A binder to this site on the Chloroflexota UPF0102 protein G4N95_04805 faced two kinds of chemistry at once. An exposed strand edge offered backbone hydrogen bonds, while the helix beside it mixed aromatic and aliphatic side chains with charges of both signs.

Target sequence: MVKTNRQKFGYWGEGVAGEYLIKKGYIILDRNVRTPYGEIDLIAQEANVKSSGLLIFVEVKTRKTNTYGFPEDAITAQKREHMISSAEFYLQEHANFSGDWRIDVISIRKVKESKSLEIIHFENAVSE

Starting design, a 63-residue minibinder: MSSSSSDSRRRRRIRIRISFRDFVSRYASYLLSNAGPGSSPDFLREIAAELRRALADFERDLQ

In silico complex, binder last:
């Protein structure tokens, strides 16, 4: 079956989020990782610390222009549980990793007035 | 001296803005970094098509 470009490359927001993380000093380890519990959009690690650098599991979301409020309010308890289970599954498959990890959300919206994108990075947005 | 909670466990927000031109450049670099050596011409054409689609989508919303 032929997948759409979106299915092959993810949504362009994932690409924007990836480049944002690279500029912040992360290396993108993987993208669109499928697990029994769901799909992880991006997995990145701090470039300055090899195997012990902070590992982040990233959910990328695109927002409508006038969205306010807390990003955690937009994520259901079930979705939070799936994100945590997906991250834990990845860590079991990569048992050599021994550093800290967390789950982040990167929210992206188009800003019409200035012909730009707004990126909001919510660090540690999902935790138990 | 004031003491804050653990920084690694705080929920933080970092907000930035990137221009339309920066978006195009960054997305192209991201897509190409995933192509790898020896990528097929069909895969490279798919990257070009995706970039054109994303550009059109971005411009449409900015008009």
């Amino acid at each position: 079956m032929v997948k759409t470009n979106r299915q092959k490359f993810g949504y362009w927001g994932e690409g924007v989020a990836g480049e944002y993380l690279i500029k912040k000093g992360y290396i993108i380890l993987d993208r669109n990782v499928r697990t029994p519990y769901g799909e992880i959009d991006l997995i990145a690690q701090e470039a300055n610390v090899k195997s012990s650098g902070l590992l982040i599991f990233v959910e990328v979301k695109t927002r409508k222009t006038n969205t306010y409020g807390f990003p955690e309010d937009a994520i259901t308890a079930q979705k939070r549980e799936h994100m945590i289970s997906s991250a834990e599954f990845y860590l079991q498959e990569h048992a050599n990793f021994s550093g800290d990890w967390r789950i982040d959300v990167i929210s992206i919206r188009k800003v019409k007035e200035s012909k730009s994108l707004e990126i909001i990075h919510f660090e540690n947005a999902v935790s138990e | 001296m004031s003491s804050s909670s653990s920084d690694s466990r705080r929920r933080r927000r970092i907000r930035i803005r990137i221009s339309f031109r920066d978006f195009v450049s960054r997305y192209a670099s991201y897509l190409l970094s995933n192509a790898g050596p020896g990528s097929s011409p069909d895969f490279l054409r798919e990257i070009a098509a995706e970039l054109r689609r994303a550009l059109a989508d971005f411009e449409r919303d900015l008009q």

All structures and outcomes described here were predicted computationally, and none was tested against experiment.

At the start, the binder's strand, Arg12 to Ile18, paired with the target strand spanning Leu117 to Glu123. The binder's second and third helices lay against the target helix carrying Phe9, Trp12 and Glu19. In each round, a script made one or two swaps in the parent, meaning the best design up to that point.

## Round 1: position 2

Glutamate in place of Ser2 left the prediction essentially unchanged. Neither residue made a steady contact with the target from this loop at the binder's N-terminus, so the added charge apparently had nothing to act on. The starting design remained the parent.

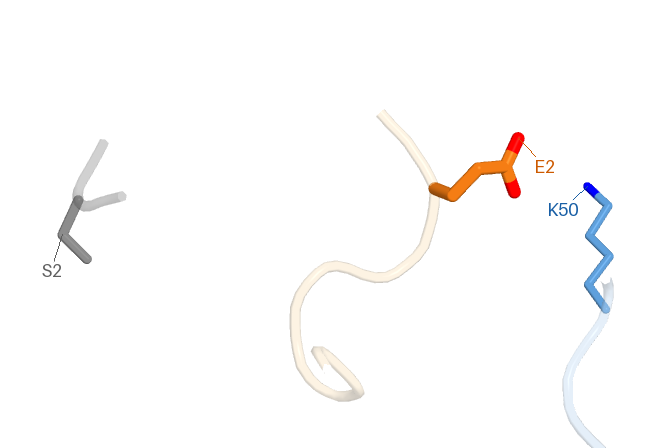
Glutamate (orange) in place of Ser2 (gray), with target Lys50 (blue) and the old binder superimposed on the new pose. Only one of the repeated predictions is pictured each time, with dashes for its possible hydrogen bonds; the discussion ignores those that don't recur across predictions.

## Round 2: positions 31 and 53

With valine in place of Leu31 and isoleucine in place of Arg53, the design came out behind in the prediction and was dropped. Leu31 had rested against target Phe9, while Arg53 had only grazed target Trp12. The variant could not be placed reliably on the target, so its contacts could not explain the loss.

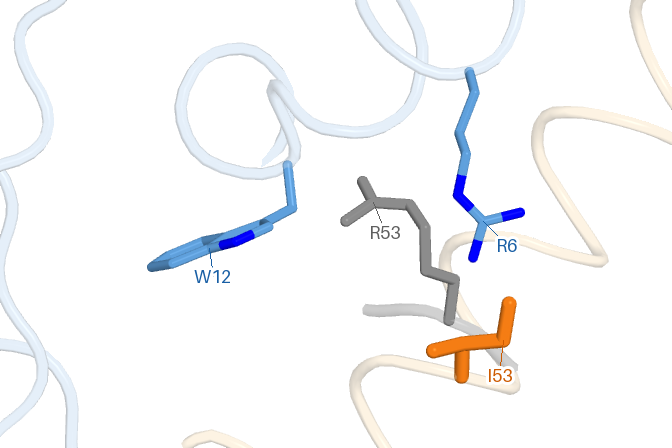
Isoleucine in place of Arg53, with target Arg6 and Trp12.

## Round 3: positions 13 and 46

Serine in place of Arg13 and arginine in place of Glu46 came out level with the parent and were not kept. Arg13 had lain against target Phe70, Ile120 and Phe122, of which serine reached only Phe122. Binder position 46 exchanged a salt bridge to target Lys8 and contact with Phe9 for a hydrogen bond to Gln7. The lost interactions therefore seemed dispensable or replaceable.

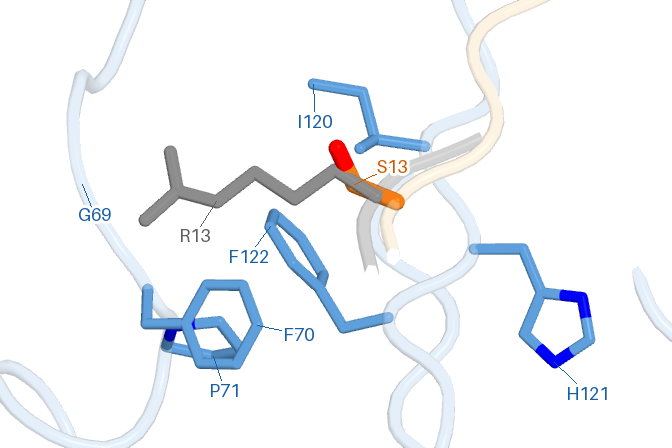
Serine in place of Arg13, with target residues including Phe70, Ile120 and Phe122.

## Round 4: position 58

The design with leucine in place of Phe58 was predicted to bind more tightly and became the parent. From the third helix, phenylalanine had touched target Leu117, whereas leucine met Trp12 and Lys110. Binder Phe20 also settled against target Lys115, Ser116 and Leu117, suggesting that the smaller hydrophobic side chain let its neighbours seat better.

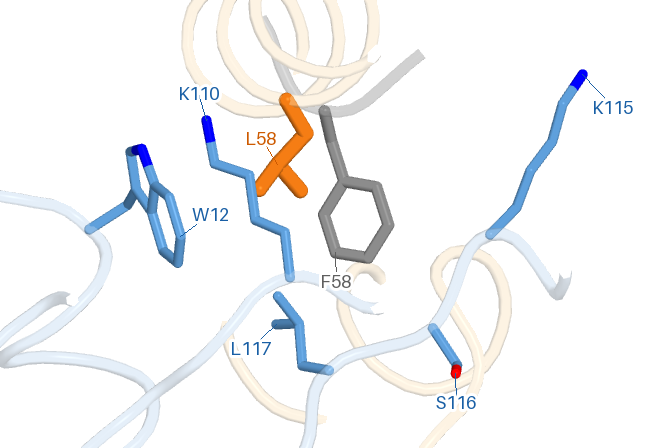
Leucine in place of Phe58, with target residues including Trp12, Lys110 and Leu117.

## Round 5: positions 26 and 34

Leucine in place of Arg26 and lysine in place of Asn34, both in the second helix, came out ahead in the prediction and were carried forward. Arg26 had formed a salt bridge with target Glu19 but sat near the positive charge of Lys23. Leucine lay against both, and relief of that repulsion may have outweighed the lost bridge. Lys34 gave up asparagine's contact with target Arg31. Neither swap was tested alone.

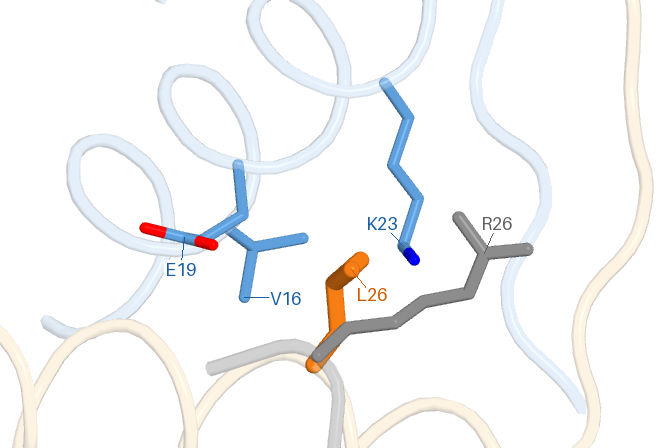
Leucine in place of Arg26, with target Val16, Glu19 and Lys23.

## Round 6: positions 16 and 18

Serine in place of both Ile16 and Ile18 put the design far behind in the prediction, and the parent stood. These strand residues had covered target Tyr20 and Leu117 while their backbones bonded to Ile119 and Leu117. No dependable binding arrangement emerged for the variant. Serine offers little nonpolar surface and favors strands less than isoleucine, which probably undermined the pairing.

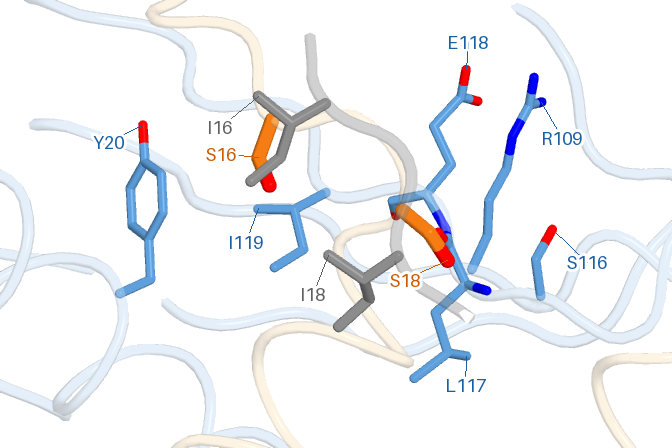
Serines in place of Ile16 and Ile18, superimposed on the parent's pose, with target residues including Tyr20, Leu117 and Ile119.

## Round 7: position 20

Predicted binding tightened with valine in place of Phe20, and this design became the parent. At the start of the second helix, phenylalanine had leaned on target Lys115 and Ser116. Valine instead met Leu117, plausibly a better partner for a nonpolar side chain. Binder Phe23 also reached target Phe9, and binder Asp57 gained a salt bridge to target Lys8.

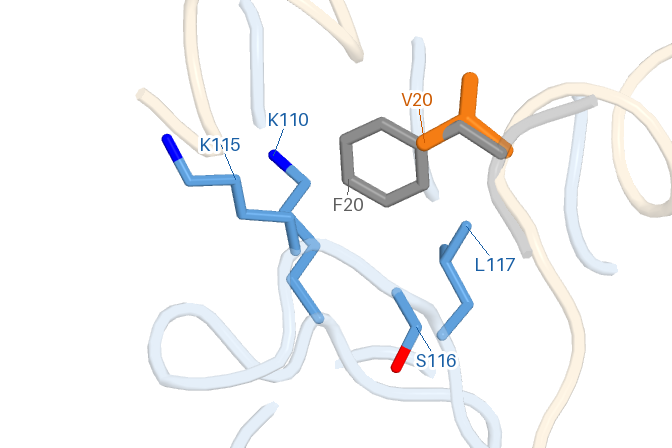
Valine in place of Phe20, with target Lys110, Lys115, Ser116 and Leu117.

## Round 8: positions 14 and 58

A variant with asparagine in place of Ile14 and methionine in place of Leu58 was predicted to bind much more weakly and was discarded. Asn14 kept the backbone pairing with target His121 and hydrogen-bonded to Glu123, where isoleucine had packed. Met58 retained target Trp12 but traded Phe9 for Lys110 and Leu117. Asparagine's low strand propensity or the rearranged hydrophobic packing could have been responsible.

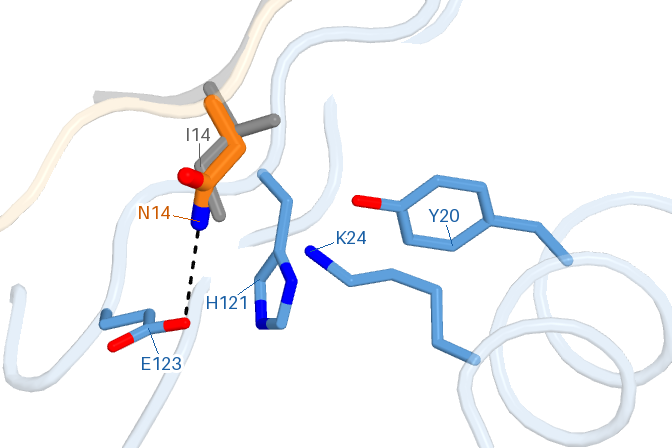
Asparagine in place of Ile14, with target Tyr20, Lys24, His121 and Glu123.

## Round 9: positions 11 and 23

Alanine in place of Arg11 and serine in place of Phe23 fell far behind in the prediction and were not kept. Phe23 had spanned target Phe9, Trp12, Val16 and Leu117, whereas serine touched only Leu117. Uncovering that hydrophobic patch was the likelier cause, although the binder's loop also lost the hydrogen bond from Arg11 to target Ser127.

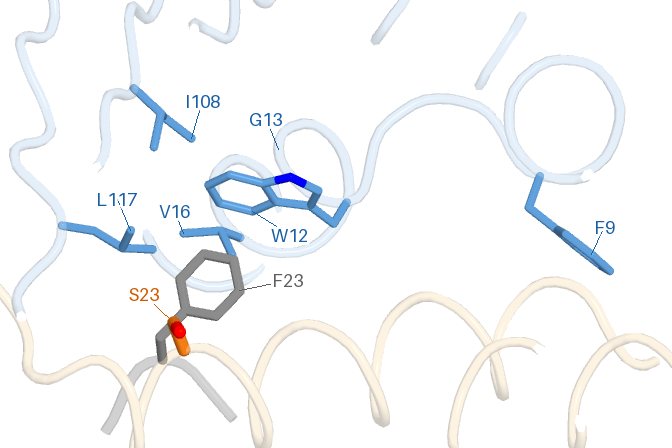
Serine in place of Phe23, with target residues including Phe9, Trp12, Val16 and Leu117.

## Round 10: positions 17 and 54

Tyrosine in place of both Arg17 and Ala54 gave much weaker predicted binding, leaving the parent unchanged. On the strand, Tyr17 touched target Val111 and replaced a salt bridge to Glu118 with a hydrogen bond. Tyr54 still met target Trp12, but binder Val20 and Phe23 lost target Leu117 and Phe9, respectively. Lost charge pairing, crowding near Trp12, or both may have contributed.

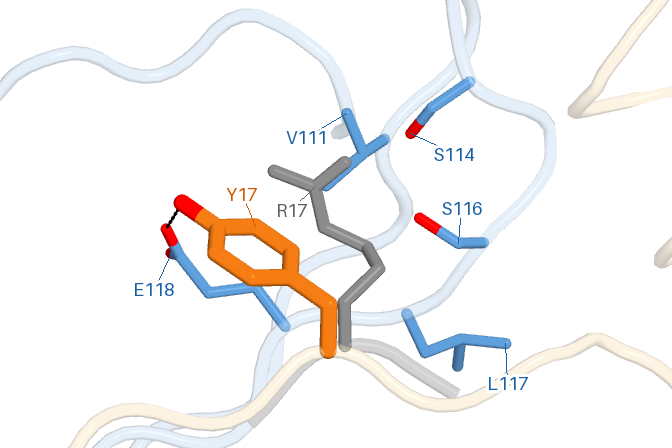
Tyrosine in place of Arg17, with target residues including Val111 and Glu118.

## Round 11: position 16

Valine in place of Ile16 made no clear difference to the prediction, so isoleucine stayed. Valine lost contact with target Tyr20 but preserved the backbone pairing with Ile119. A branched, strand-favoring residue apparently sufficed here without reaching Tyr20.

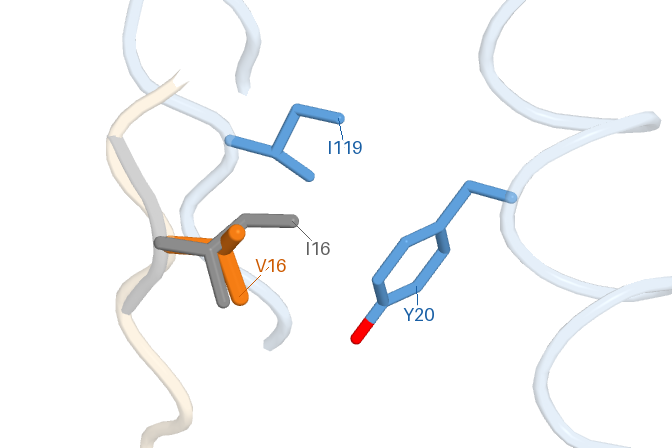
Valine in place of Ile16, with target Tyr20 and Ile119.

## Round 12: positions 33 and 54

With arginine in place of Ser33 and valine in place of Ala54, the design came out ahead in the prediction and became the parent. Serine had only brushed target Glu19, whereas arginine reached from the second helix to form a salt bridge with it and lie against Ile22. Valine kept alanine's contact with target Trp12 while offering more nonpolar surface. Either swap could have helped.

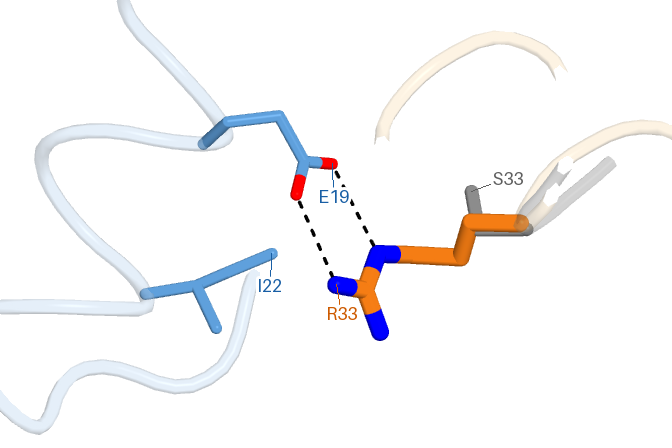
Arginine in place of Ser33, with target Glu19 and Ile22.

## Round 13: position 33

Leucine in place of Arg33 sharply weakened predicted binding, and arginine was retained. Leucine lost both the salt bridge to target Glu19 and the contact with Ile22, and found no steady partner. This supported a role for arginine's charge and reach, though the contacts did not fully explain the size of the drop, since earlier parents had managed with serine.

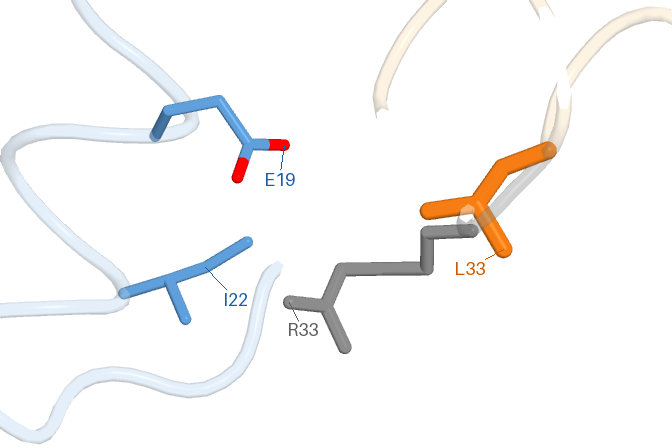
Leucine in place of Arg33, with target Glu19 and Ile22.

## Round 14: position 18

The prediction was about the same with leucine in place of Ile18, and the swap was not adopted. Both isomers paired with the backbone of target Leu117 and nestled against Leu117 and Ile119. Hydrophobic character seemed to matter more than the position of the branch.

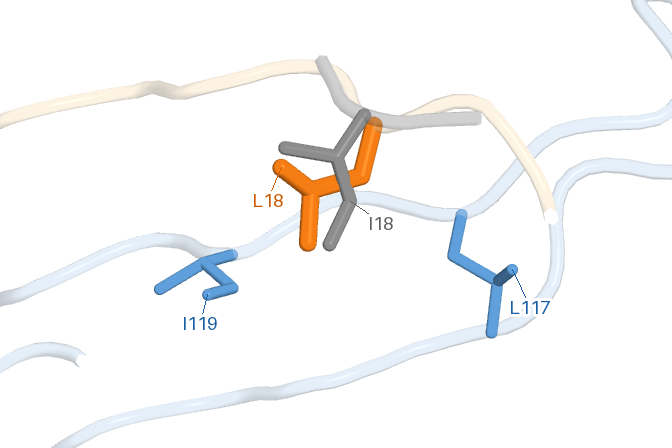
Leucine in place of Ile18, with target Leu117 and Ile119.

## Round 15: positions 30 and 54

Alanine in place of both Tyr30 and Val54 came out behind in the prediction and was set aside. Ala30 stayed against target Gly15 and Glu19 but no longer reached Arg31, while Ala54 still touched target Trp12. Both swaps removed packing surface, and the cost could not be assigned to either alone.

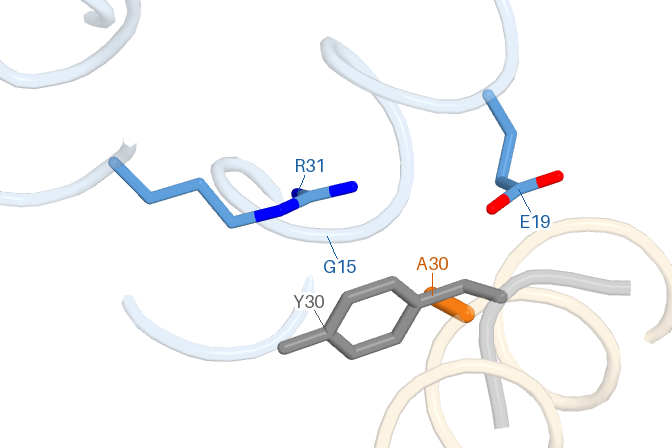
Alanine in place of Tyr30, with target Gly15, Glu19 and Arg31.

## Round 16: positions 27 and 57

The design with leucine in place of Tyr27 and isoleucine in place of Asp57 was predicted to bind more weakly and was not kept. Leu27 preserved contact with target Trp12 and Val16, and Ile57 kept target Trp12 while adding Asn5. These contacts did not explain the result, but binder Leu58 lost target Trp12 and Leu117, hinting at disturbed packing nearby.

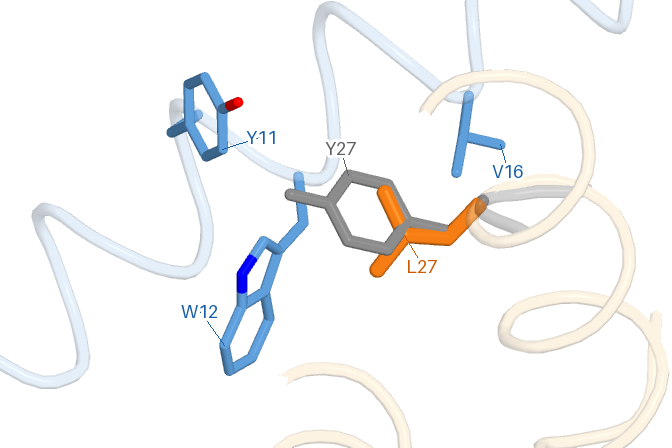
Leucine in place of Tyr27, with target Tyr11, Trp12 and Val16.

## The resulting design

The best design came from round 12. It carried Val20, Leu26, Arg33, Lys34, Val54 and Leu58, and came out far ahead of the start in the prediction, with a confidently modelled interface.

Final sequence: MSSSSSDSRRRRRIRIRISVRDFVSLYASYLLRKAGPGSSPDFLREIAAELRRVLADLERDLQ

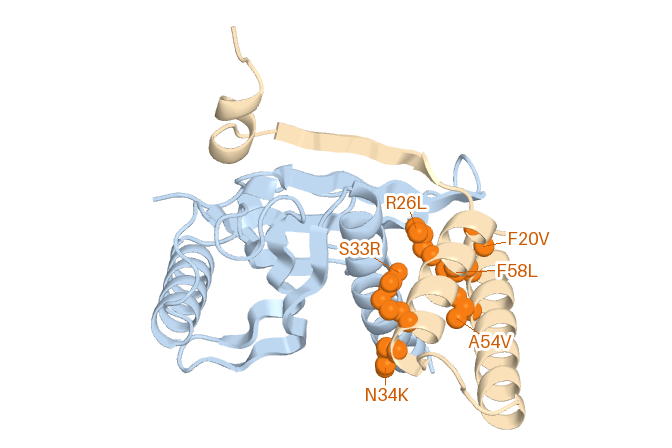
The whole final complex, with the target pale blue, the binder pale orange and the side chains that differ from the start as orange spheres.

The predictions favored a binder strand paired with target Leu117 to Glu123, with hydrophobic residues at binder positions 14, 16 and 18 and arginine at 17 facing target Glu118. Valine was tolerated at 16 and leucine at 18. Over the target patch of Phe9, Trp12, Val16 and Leu117, they favored aromatic rings at binder positions 23 and 27, supported by valine at 20 and 54 and leucine at 58. Around target Glu19, the preferred binder residues were leucine at 26, tyrosine at 30 and arginine at 33.

Single swaps argued against phenylalanine at binder positions 20 and 58 and against leucine at 33. With less certainty, because the swaps came in pairs, the predictions also disfavored small polar residues at 14, 16, 18 and 23, tyrosine at 17 and 54, and removal of the rings at 27 and 30.